# Side-chain changes in a minibinder against bacterial cytochrome c

Target, bacterial cytochrome c: MKRTLLMLASILLLAPATLHADRNADFIKYRKAVYSSMKGHMGAVSRILRGRLNEYTGHIIDHAEALQRMAHLLPGLFPAGTGFGETAVKTAAKPEVWKHPEDFRKAAKRLEDASADLAETVRSGNVKAIRGKVGAIGKACKGCHQQFRRRD

Starting minibinder: SKEEKKEELVMKEFDIMYKILNLLEDEGLDDLEDKLSHDGPAVGATLPKDAREMRKDFVEFKEKYSDRMSPEIKKLFDEIIEAIDKWLALS

Predicted starting complex, target first:
Amino acid sequence: MKRTLLMLASILLLAPATLHADRNADFIKYRKAVYSSMKGHMGAVSRILRGRLNEYTGHIIDHAEALQRMAHLLPGLFPAGTGFGETAVKTAAKPEVWKHPEDFRKAAKRLEDASADLAETVRSGNVKAIRGKVGAIGKACKGCHQQFRRRD
Amino acid sequence: SKEEKKEELVMKEFDIMYKILNLLEDEGLDDLEDKLSHDGPAVGATLPKDAREMRKDFVEFKEKYSDRMSPEIKKLFDEIIEAIDKWLALS
């Protein structure tokens, strides 16, 4: 009876910490997958605009809408405990994400709005403005990285 | 007008950037294409502060990777930097 209780107590004391650590690592892996998806959509738009895949110009709106949807998710992808060194999974996120959450939300909103503007520009047939709207997305990405992403 | 010339310079910056990205891949420098397109300068600046930052980023990228660049790629970097400088002069 005493030996069985000690083993149960040992298991119970370890399980919550183990589940917490695994969960935070999973949060980081998930946001990296979302970021990788956004990188893919940006790259696809760039490749279409470079003029070697003009038959896919009609896909630009799909990529813009996907970027908008992914940007909408960004503020919720950084729960407490998912910073550099807090799990076994590496992250480039700076502490500023958690120290200045309003500034981070504004940076994500600029990206979401810029993506929506590209989608509307394509939907309205304003082909001349597409490059400028892509530039605004690039600026939003870089601005967020400069403030909230480690360089190294 | 000044505004029309500034718009032409921004369009030229996009054209040059797309040429750089295509040429990097054509020359087998896919890792530099990836770095430039995803971690590099944000083309299309509308404020002088952002244009100066974009210029700095192109200069630094060229300096860091110059040994791997063909003369044609280096020339395109010089051309986009010149376009940014012309844009700044009108601002």

All structures and binding outcomes came from computational predictions of each variant's interface, and none was measured.

## Charged contacts on binder helices 1 and 2

In round 1, D15E scored below the starting design, which remained the template. Both aspartate and glutamate at this helix 1 position formed a salt bridge with target R131. Since the charge was conserved, the longer side chain may have fitted the spacing less well.

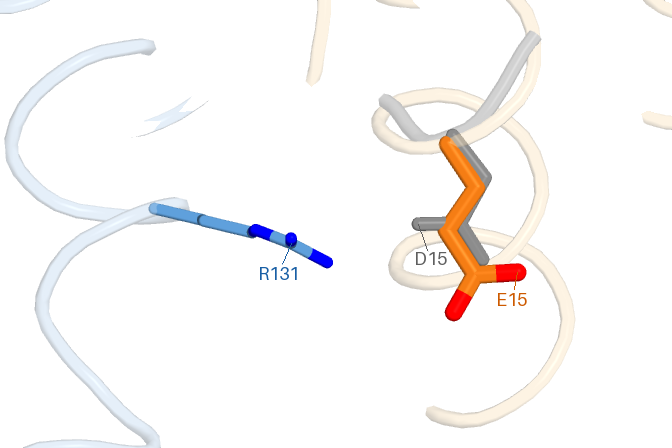
Binder change D15E beside target R131, with the old side chain in gray, the new one in orange and target residues in blue. These views use one predicted model apiece and draw its polar contacts as dashes; the discussion ignores those that don't recur across predictions.

D39W, in round 2, was predicted to be neutral and was not kept. On helix 2, a salt bridge with target R149 gave way to tryptophan packing against the same arginine, while binder E53 gained contact with target K142. The new packing may have offset the lost charge pair.

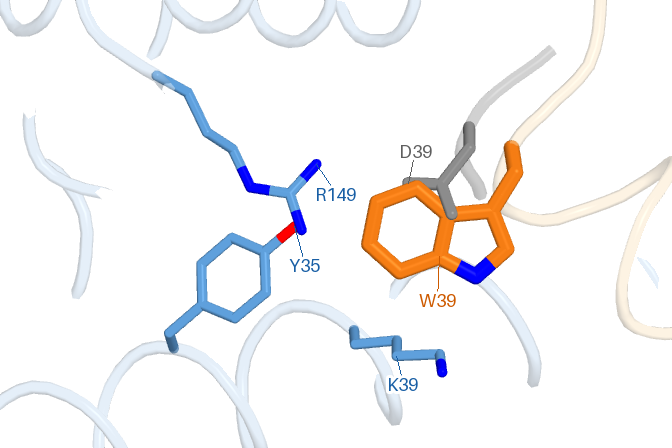
Binder change D39W with target Y35, K39 and R149.

## Helix 1 against target R50, R52 and R131

Round 3 combined Y18W+G40A+E53Q, and computed binding went down. Binder W18 lay against target L49, R50 and R131 as the tyrosine had, and loop position 40 still only grazed target K142. On helix 3, Q53 lost the glutamate's hydrogen bond to target Q146. Removing an acid near a basic surface was a plausible cost, although no change was tested alone.

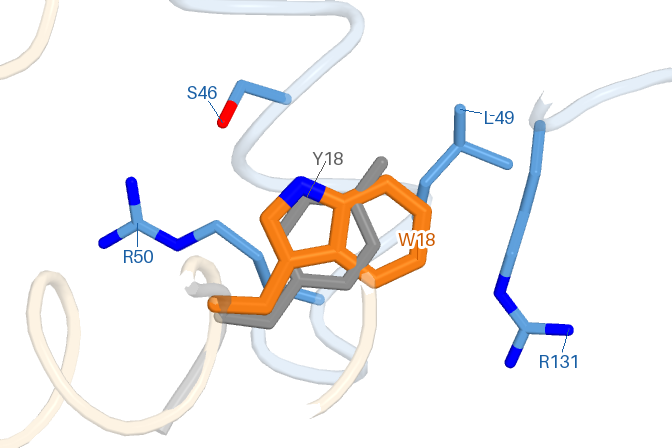
Binder change Y18W with target S46, L49, R50 and R131.

In round 4, N22Y was predicted to destabilize the complex severely. The asparagine had rested against target R50 and R52, whereas the variant could not be placed reliably on the target. The site may have been too tight for an aromatic ring.

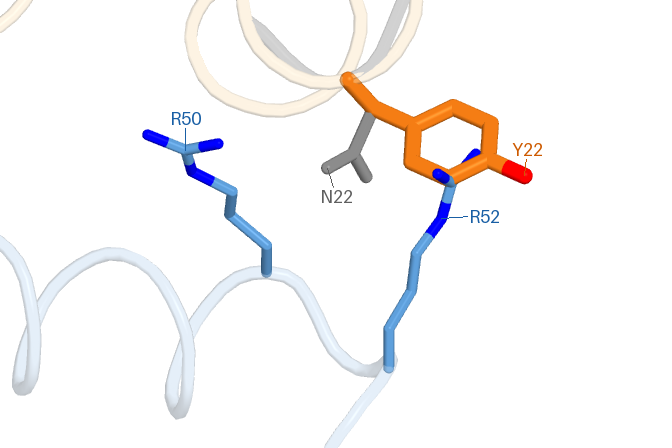
Binder change N22Y, laid onto the template's pose, with target R50 and R52.

F14Y+D26F+G40V+V43I scored far below the template in round 5. Binder F14 had packed against target R131 and G135, and D26 had paired with target R52, while loop residues G40 and V43 had only brushed the target. The variant had no dependable binding orientation, so the loss could not be traced to a particular change.

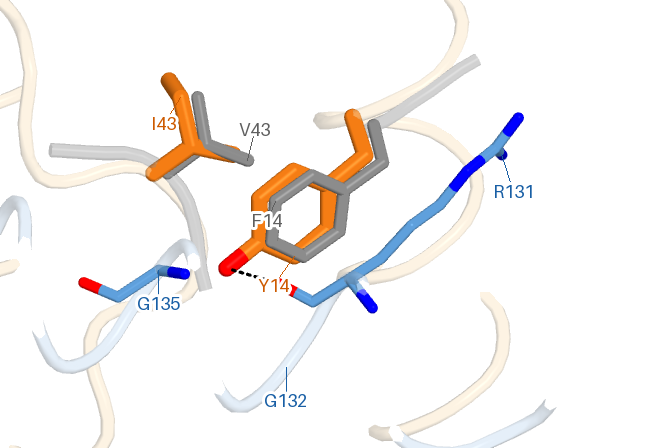
Binder changes F14Y+V43I with target R131, G132 and G135.

With F14W in round 6, the modelled interface improved. Tryptophan retained the contacts with target R131 and G135 and also reached V134, suggesting that the larger ring covered this helical patch more fully. Elsewhere, binder M11 gained a backbone hydrogen bond with target R131, and binder E33 a salt bridge with target R47. This variant became the template.

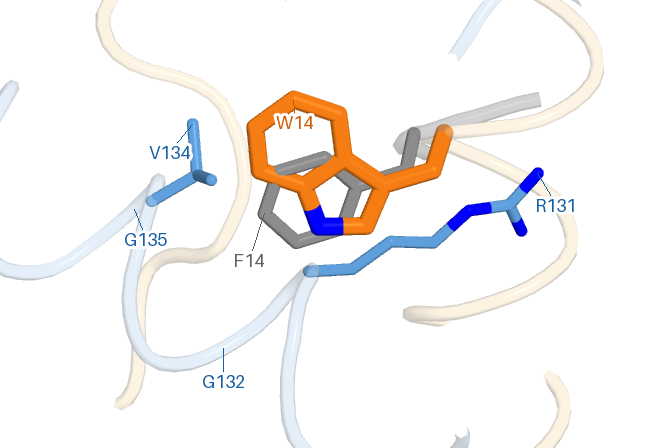
Binder change F14W with target R131, G132, V134 and G135.

Round 7 tested N22Q, and computed binding went down sharply. In the template, binder N22 hydrogen-bonded to the backbone of target R50 and packed against R50 and R52. Glutamine scarcely met either residue, and the salt bridges from binder D26 to target R52 and from binder E33 to target R47 disappeared. Together with N22Y, this suggested a site closely matched to asparagine's short amide.

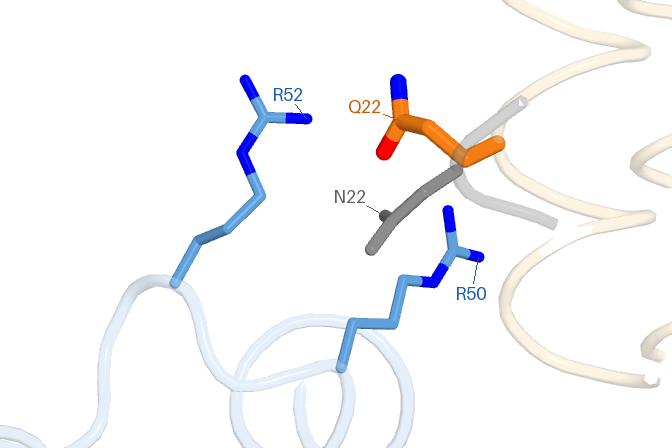
Binder change N22Q with target R50 and R52.

## Helices 1 and 2 along target K39 to R50

Y18F+S37F+H38K, in round 8, was predicted to be strongly deleterious. Binder F18 kept the packing against target L49 and R50 and added R131. F37 reached target M42 and S46, where serine had only skimmed R50, but K38 lost the histidine's contact with target K39. In the binder loop, A42 gained packing against target K139, and G40 lost its backbone hydrogen bond to target K142. Repulsion between binder K38 and target K39 may have outweighed the added packing, though the changes were not separated.

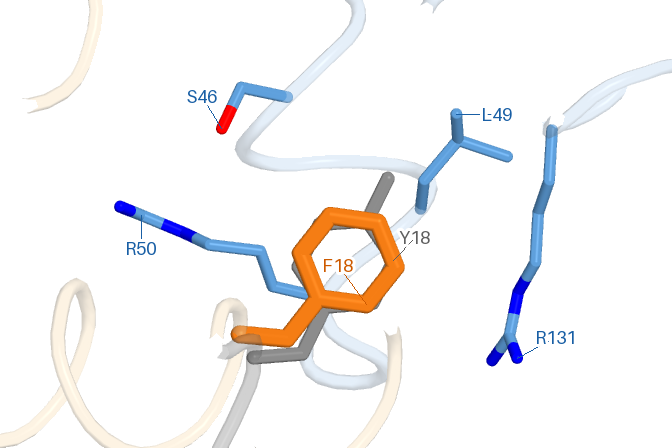
Binder change Y18F with target S46, L49, R50 and R131.

After E33A in round 9, the modelled interface deteriorated. The helix 2 glutamate had bridged target R47 and R50, whereas alanine made no lasting contact. The backbone bond from binder G40 to target K142 was also lost. These neighbouring arginines appeared to favor an acidic partner.

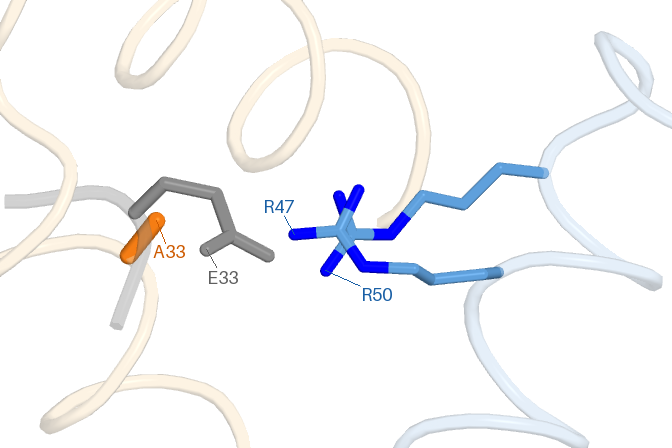
Binder change E33A with target R47 and R50.

In round 10, M11Q+Y18F+H38F+I84T scored above the template and replaced it. Binder Q11 kept the backbone hydrogen bond with target R131 and made a side-chain hydrogen bond in place of methionine's packing. F38 extended the histidine's contact with target K39 to M42, F18 stayed against target L49 and R50, and position 84 on helix 4 remained outside the interface. The polar bond or the wider nonpolar contact could have supplied the gain. Y18F, shared with round 8, was evidently tolerable in this combination.

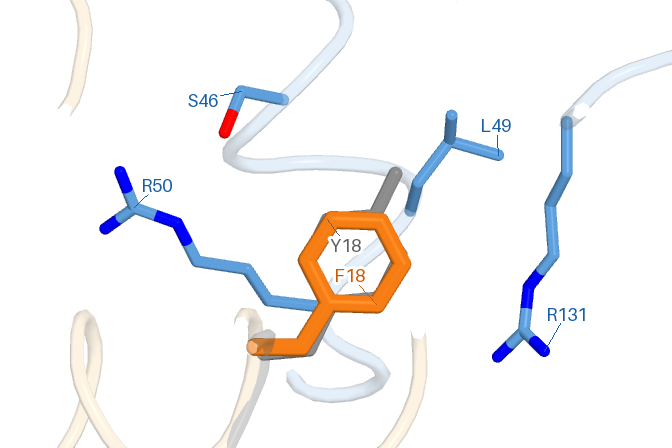
Binder change Y18F beside target S46, L49, R50 and R131.

## The aromatic contacts and the loop facing target G138 to K142

W14Y+F38S+S91N was predicted to destabilize the complex greatly in round 11. Binder Y14 packed against target R131 and hydrogen-bonded to its backbone, but gave up V134 and G135. S38 lost target M42 and hardly reached K39, and binder G40 lost its backbone bond to target K142. Position 91 made no persistent contact in either form. Shrinking the side chains at 14 and 38 together probably removed too much packing.

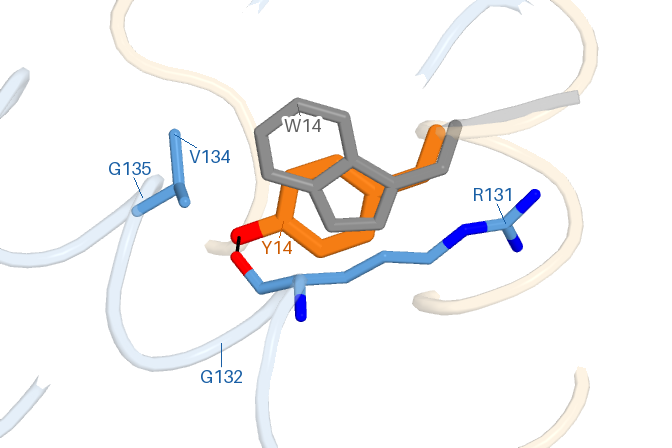
Binder change W14Y with target R131, G132, V134 and G135.

Round 12 introduced F18Y+D34P+S37A, which scored far below the template. Binder Y18 kept target L49 and R50 and added R131, while A37 lost the serine's marginal contact with R50. P34 removed the salt bridge to target K39. Proline also lacks the backbone NH that helices use for hydrogen bonding, making it the likeliest, though unproven, cause.

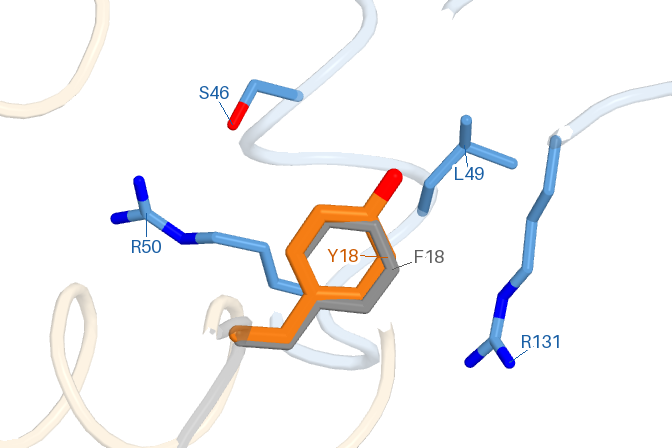
Binder change F18Y with target S46, L49, R50 and R131.

With E13K+D34L+A42V in round 13, computed binding went down. Binder V42 packed against target G138, K139 and K142, which alanine had only grazed, and binder N22 gained a hydrogen bond to target R50. However, L34 lost the salt bridge to target K39, and binder D50 lost its packing against target K139. Position 13 made no stable contact before or after. The lost bridge, or a less negative binder facing a basic surface, may have been responsible.

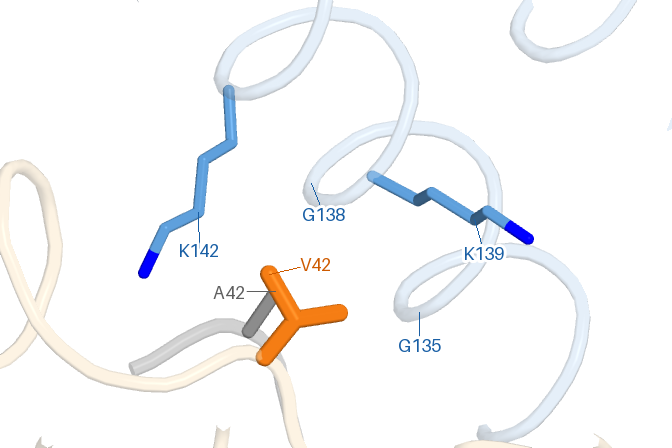
Binder change A42V with target G135, G138, K139 and K142.

Q11M+W14F+D39G+M69L was predicted to be deleterious in round 14. Binder M11 lost the hydrogen bonding to target R131, and F14 retained R131 but not V134 or G135. G39 gave up the salt bridge to target R149 and merely brushed K142, while position 69 stayed out of contact. Binder N22 also lost its bond to the backbone of target R50. The result agreed with round 6 in favoring tryptophan, although the other losses may have contributed.

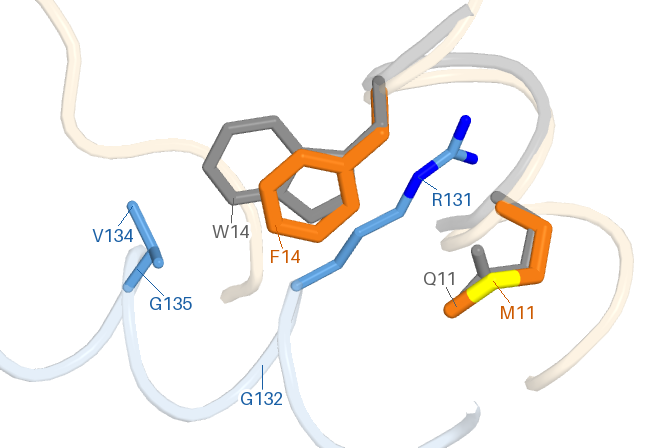
Binder changes Q11M+W14F with target R131, G132, V134 and G135.

In round 15, M17Y+A42V+I80V was predicted to stabilize the complex and was carried forward. Binder V42 again settled against target G138, K139 and K142, this time with binder D34 intact. Binder N22 gained a hydrogen bond to target R50 and binder E53 a salt bridge with target K142, while G40 lost its backbone bond to that lysine. Positions 17 and 80 had no sustained target contact before or after, so valine's packing was the most direct explanation, though it was never isolated.

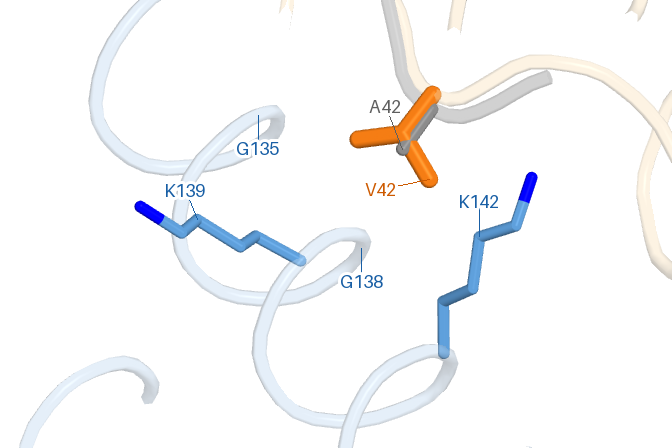
Binder change A42V beside target G135, G138, K139 and K142.

## The whole interface

The best design carried M11Q+F14W+M17Y+Y18F+H38F+A42V+I80V+I84T. It scored far above the starting design, and its interface was predicted with confidence.

Best design: SKEEKKEELVQKEWDIYFKILNLLEDEGLDDLEDKLSFDGPVVGATLPKDAREMRKDFVEFKEKYSDRMSPEIKKLFDEVIEATDKWLALS

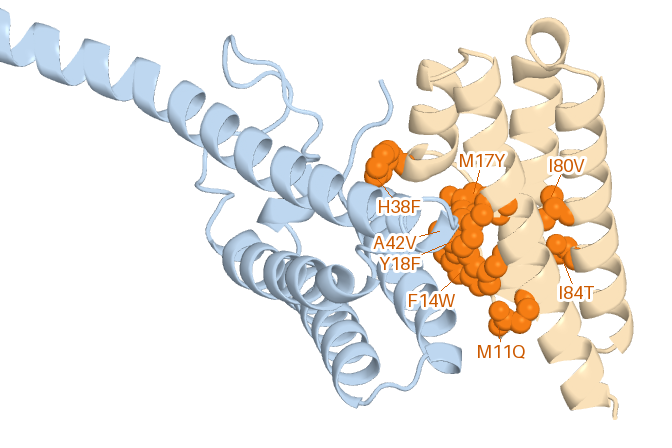
The final complex, with the target in pale blue, the binder in pale orange and side chains that differ from the start as orange spheres.

Against this basic surface, the predictions favored acidic side chains combined with well-fitted nonpolar packing. Single changes supported binder tryptophan at 14 over target R131, V134 and G135, aspartate at 15 beside R131, asparagine at 22 against R50 and R52, and glutamate at 33 between R47 and R50.

Combined changes gave weaker support to binder glutamine at 11 for hydrogen bonding to target R131, aspartate at 34 and phenylalanine at 38 beside target K39, and valine at 42 against target G138, K139 and K142. Every aromatic ring tried at binder position 18 covered target L49 and R50. Binder E25, D26, D39, D50, E53 and D57 supplied further salt bridges, although position 39 also tolerated tryptophan.

The predictions argued against enlarging binder residue 22, lengthening 15, shrinking 14 or removing the acid at 33. Less certainly, they disfavored lysine or serine at 38 and loss of the acid at 34, especially to a proline within the helix.